The target was the protein with UniProt accession Q9FT69, in a sequence that may cover just one domain: LSTWVAHKDCLVLAATGSGKSLCFQIPALLTGKVVVVISPLISLMHDQCLKLSRHKVSACFLGSGQLDNCIEEKAMQGMYQIIYVCPETVVRLIKPLQKLAKTHGIALFAIDEAHCVSKWGHDFRPHYRKLSVLRENFCASNLEFLEYDVPIMALTATATVNVQEDILESLHLSKET

The starting binder was a nanobody: QLQLVETGGGLVKPGGSLRLSCVVSGFTFSSYNMAWVRQAPGKELEWVSHLNPSGGYIYYKDSVKGRFTISTDNAKNTLYLQMSSLKPEDTAVYYCARYSKDWLRYFFDYWGQGTQVTVSS

Here is the predicted structure of the unmutated complex.
């Protein structure tokens, strides 16, 4: 969390179920800004939304499996504190997300299951390699209203050193902290 | 009054089958997205499957895909979950739940009381 307070990218290594999701949930609650979470599976996104609803945190998921067409529109209007999206959907939504960052602020992008970016891991997912677009489209040099780059938090339960390096390189993350 | 009542649970051996039913009353069944959610002993709630009212958009958790089939009978106001090739890890209380139309307030706005499914040899 200290890395996020300093407006820097980070890689979080934490066991599944250990409270890893708190790393991106707390910034949403503390800042009142939106957190966008990229996740590879509808079941993961659905279960997180269900958990958050029990704690009265407004959250939604977007992408394949979303049955309510109005949810995406409301999400882009800033109505949900935490937005879960699949990798291909976030790429489609870059421009609406830039507008959201201007109107309501985006505290960070969380890339959950970040090991999916690496061909050297056991769970490679090709759409994850396109997520470097987040750095390119949400940096202060490209968006005048940003004082700082929107931080990118990559999260995974386990990763070898090679997978960790591939995550940092593929997502264009800073190596500080 | 608005009710969701699950039935069809029970004890079954691995590889067996069960069909769960959720009979709804008190709302227009064809206007709401519906889901099956389960909770194994000591575990958190886990989404299993959901569909829209027409049954044209159906989604499953990967671990049950190919084994479970969600469906509806709108004439009977009933949601079904056909479970086959059951495994011990499918042991849980199964709930039917109705998605809220306002996710700002509720994710699911109504739940059944649940029906126990136990898979053991």

The site included a helical stretch of the target carrying H46, C49 and L50, a strand with C60 and F61, and loops bearing G65, L67, M79 and Y80. The nanobody's CDR1 and CDR2 loops gathered around target L67, its framework lay against the helix, and CDR3 reached from the helix across the strand to Y80. Residues are numbered sequentially along each chain, without an antibody numbering scheme. All structures and effects on binding described here were computed, not measured.

Trial 1 made the swap Y99L in CDR3, and predicted binding was far weaker. The tyrosine had rested against target H46 and formed a hydrogen bond with it. Leucine is shorter and has neither a ring nor a hydroxyl, which may explain why this variant could not be placed reliably on the target. The starting design remained the parent, the running best on which each new swap was made.

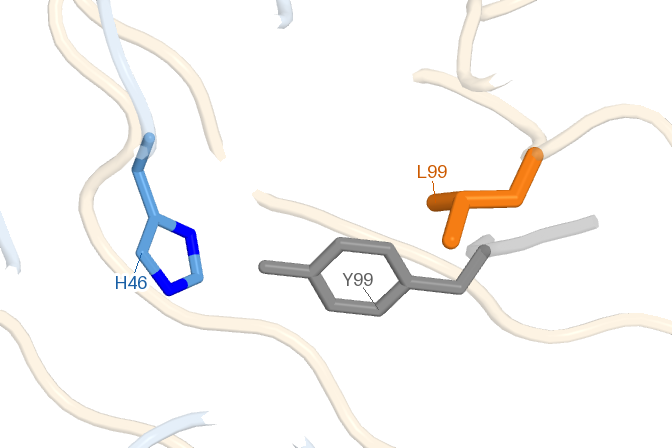
Y99L beside target H46, with the old side chain in gray, the new one in orange and the target in blue. Only one of the repeated predictions is pictured each time, with dashes for its possible hydrogen bonds; only those that persist from model to model count as bonds in the text.

Trial 2, Y59F in CDR2, left predicted affinity about the same. Phenylalanine kept the tyrosine's contacts with target G65 and L67 and added S64, suggesting that the hydroxyl mattered little here. Elsewhere, binder N52 gained a hydrogen bond to the L67 backbone, while binder W103 and W111 lost contact with target Y80 and L50, respectively. The swap was not kept.

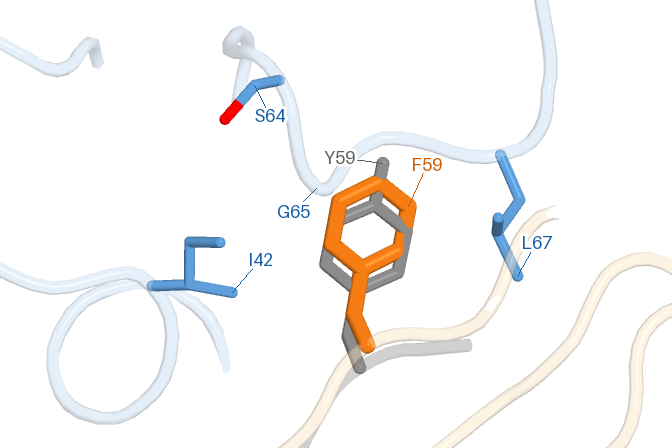
Y59F with target I42, S64, G65 and L67.

With L104S in CDR3, trial 3 improved the modelled interface. Leucine had leaned on target M79 and Y80, whereas the small, polar serine kept only Y80. Next door, binder W103 picked up a contact with target Q66. A smaller neighbour may have let the tryptophan settle differently, though the contacts do not establish that. L104S was carried forward.

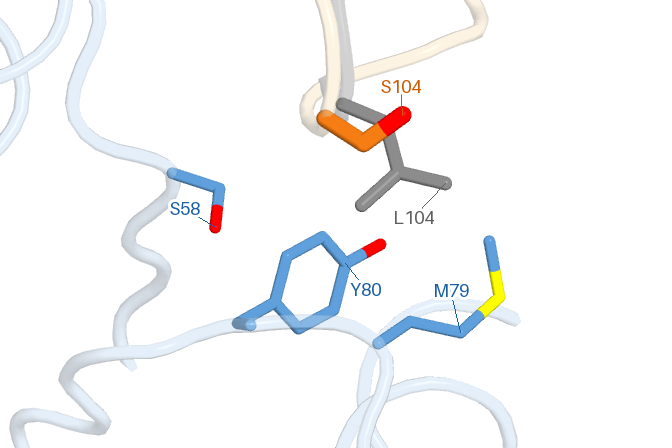
L104S with target S58, M79 and Y80.

Trial 4 introduced W103F, which was predicted to destabilize the complex severely. This CDR3 tryptophan had spanned target C60, F61, Q66, I71 and Y80, and with phenylalanine no dependable bound arrangement emerged. An aromatic ring alone was apparently not enough, perhaps because bridging the strand and its surroundings takes the breadth of an indole.

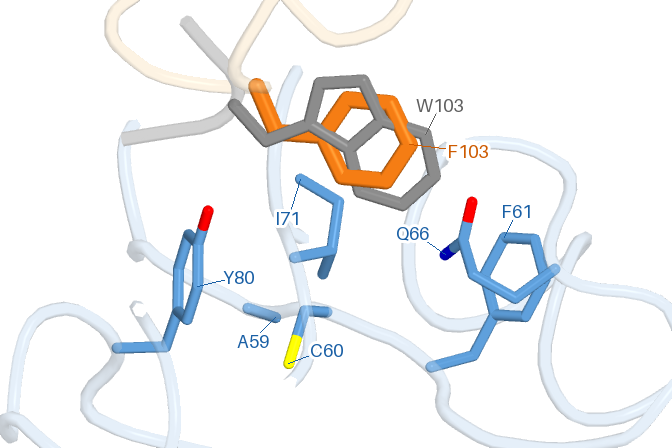
W103F among target A59, C60, F61, Q66, I71 and Y80.

In trial 5, F107G made predicted affinity much lower. In the parent, this CDR3 phenylalanine sat against target H46, C49, L50 and F61, while its backbone formed a hydrogen bond with S53. The glycine variant's position on the target was uncertain. Removing the side chain probably uncovered a largely hydrophobic patch, and may also have loosened the loop.

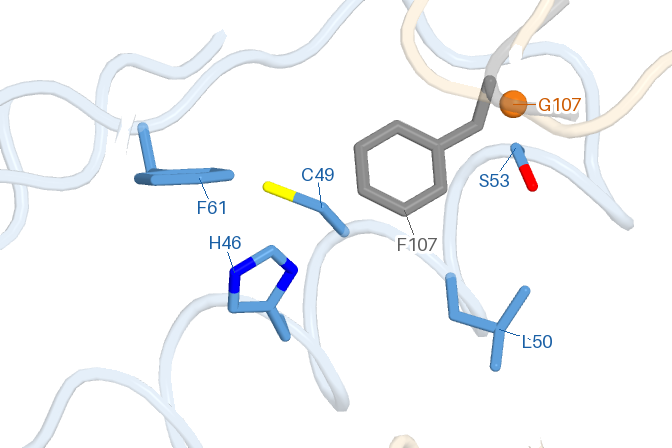
F107G with target H46, C49, L50, S53 and F61.

Trial 6 tried F107S, and the modelled interface deteriorated sharply. Again there was no trustworthy complex to inspect. Serine is less flexible than glycine, so loop mobility seems an incomplete explanation for these losses. A short, polar side chain was presumably a poor cover for the surface between target L50 and F61.

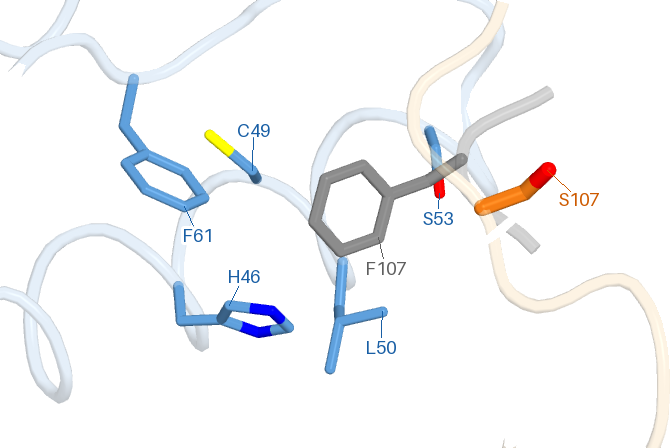
F107S with target H46, C49, L50, S53 and F61.

Trial 7 tried F107M, and predicted binding was stronger. Methionine touched the same target residues as phenylalanine and preserved the backbone hydrogen bond to S53, so the contacts alone do not explain the gain. One plausible reading is that a flexible hydrophobic chain fitted this patch more comfortably than a rigid ring. The parent became L104S+F107M.

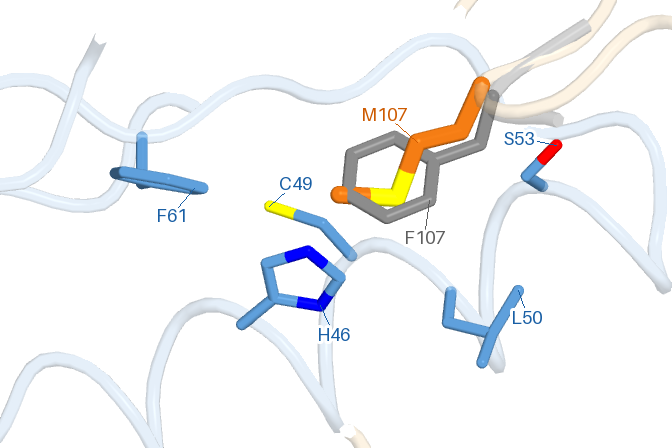
F107M with target H46, C49, L50, S53 and F61.

W103I, in trial 8, gave far lower predicted affinity than that parent. The tryptophan's broad contact with the target, from C60 and F61 to Y80, gave way to a complex that could not be modelled with confidence. Isoleucine is hydrophobic but compact and branched. Together with W103F, this suggested that the position needed a large, flat side chain.

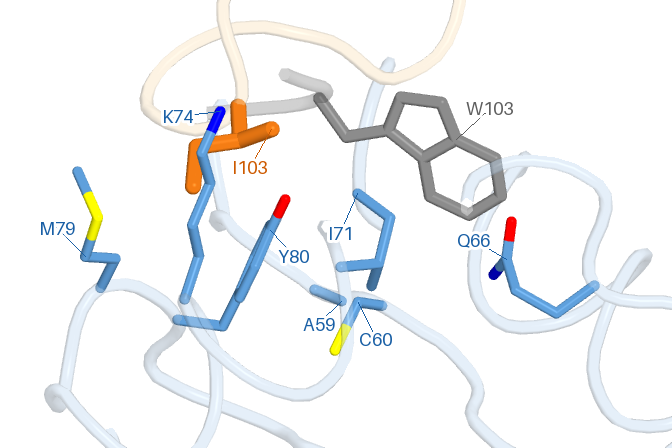
W103I among target A59, C60, Q66, I71, K74, M79 and Y80.

Trial 9 placed K101Y in CDR3, and predicted binding was slightly weaker. Lysine had only grazed target D68 and K74, and tyrosine was similarly peripheral to C70 and K74. Binder D102 gained a salt bridge with K74 and a contact with M79, and binder N52 met L67, but binder M107 lost its contact with target F61. The added contacts brought no net benefit, and the lysine stayed.

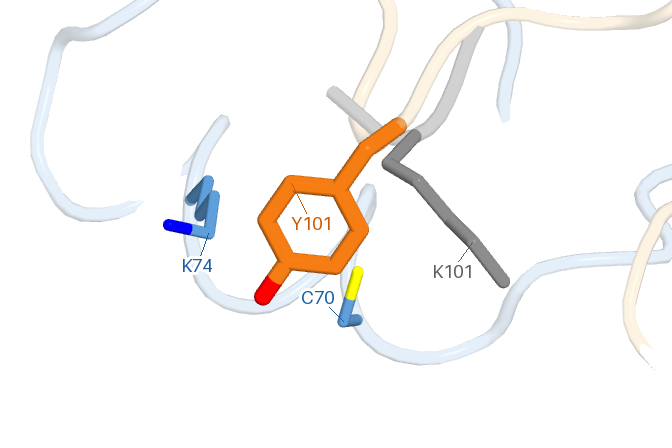
K101Y near target C70 and K74.

The modelled interface deteriorated with H50S, the CDR2 swap in trial 10. Histidine had formed a hydrogen bond to the backbone of target G65 and pressed against L67. Serine lost that bond and only brushed H46 and L67, probably because it was too short. Binder N52 gained a contact with L67 and a hydrogen bond to its backbone, but these did not make up the difference.

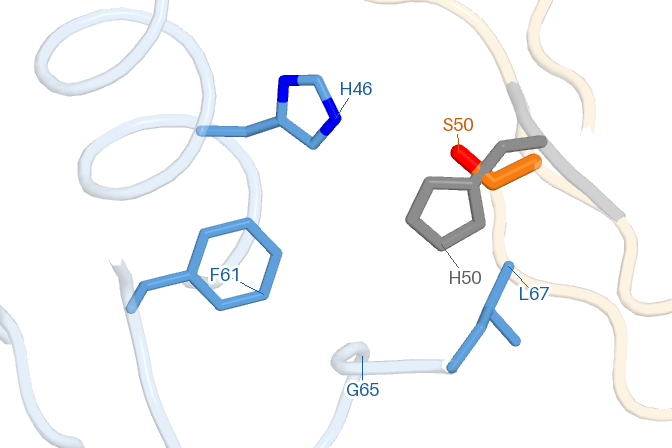
H50S with target H46, F61, G65 and L67.

In trial 11, H50N was predicted to stabilize the complex slightly. Asparagine retained both the hydrogen bond to the target G65 backbone and the contact with L67. Its amide can place a donor at about the same distance as histidine's nearer ring nitrogen, which may be why it served where serine did not. Its small edge over histidine was not evident from the contacts. The parent became H50N+L104S+F107M.

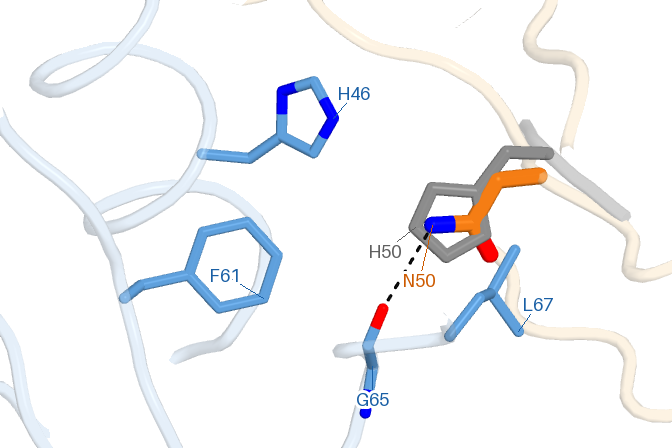
H50N with target H46, F61, G65 and L67.

Trial 12, Y99S, made predicted binding much weaker. As with leucine earlier, replacing the tyrosine that engaged target H46 left no reliable picture of the complex. Serine has a hydroxyl but holds it close to the backbone. The position seemed to need tyrosine's reach, its ring or both, and these swaps could not separate the possibilities.

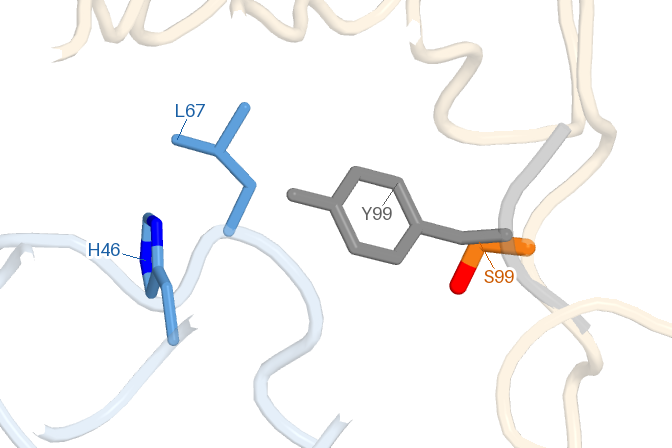
Y99S with target H46 and L67.

Trial 13 put N33W into CDR1, and predicted affinity fell steeply. Asparagine had nestled against target L67 and formed a hydrogen bond to its backbone. The tryptophan variant found no convincing placement. Its bulk may have crowded the target loop, and the loss of the amide's hydrogen bond could also have contributed.

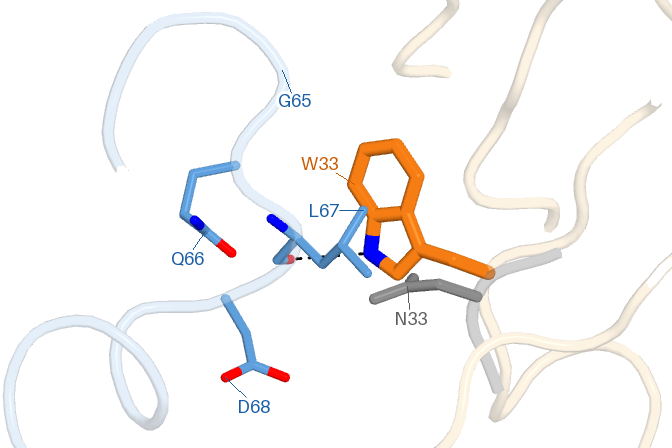
N33W beside target G65, Q66, L67 and D68.

S104V, in trial 14, left predicted binding essentially unchanged. In the parent, serine only skimmed target S58, M79 and Y80, while valine made fuller contact with M79 and Y80. Binder E44 gained a salt bridge with target K51, and binder D102 gained a contact with K74 and a backbone hydrogen bond to Y80, but M107 lost touch with target F61. Since valine matched serine, leucine's earlier disadvantage may have reflected size or shape more than hydrophobicity. The parent was retained.

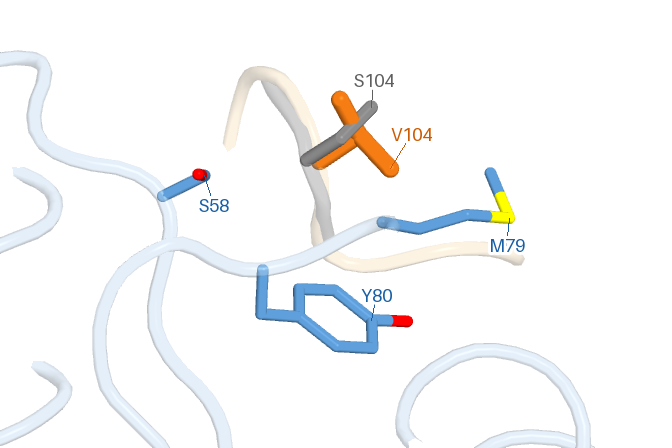
S104V with target S58, M79 and Y80.

The best design overall was H50N+L104S+F107M. Its predicted binding was far stronger than that of the starting nanobody, although confidence in the modelled interface was only moderate.

Its sequence was: QLQLVETGGGLVKPGGSLRLSCVVSGFTFSSYNMAWVRQAPGKELEWVSNLNPSGGYIYYKDSVKGRFTISTDNAKNTLYLQMSSLKPEDTAVYYCARYSKDWSRYMFDYWGQGTQVTVSS

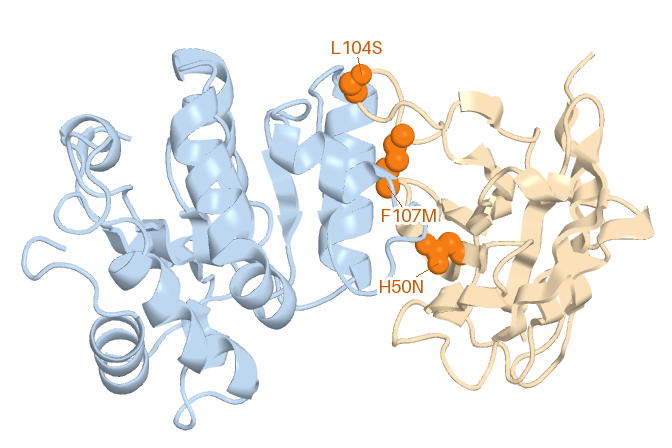
The whole final complex, with the target in pale blue, the binder in pale orange and the side chains changed by H50N+L104S+F107M as orange spheres.

For this target, the predictions favored a CDR3 built around tyrosine at 99 against target H46, tryptophan at 103 across C60, F61, Q66, I71 and Y80, and a sizeable hydrophobic residue at 107 over H46, C49, L50 and F61, with methionine preferred to phenylalanine. At the target's G65 and L67, they favored compact polar side chains long enough to form hydrogen bonds with the backbone, as asparagine did at binder positions 50 and 33. Binder L45, W47, F108 and W111 also lined the target helix, but their importance went untested.

There was more latitude at binder position 59, where tyrosine and phenylalanine were comparable, and at 104, where serine or valine was preferable to leucine. The predictions argued against trimming 99 or 103, putting glycine or serine at 107, shortening 50 to serine, or placing a bulky ring at 33. Extra contacts around the edges were no guarantee of higher predicted affinity.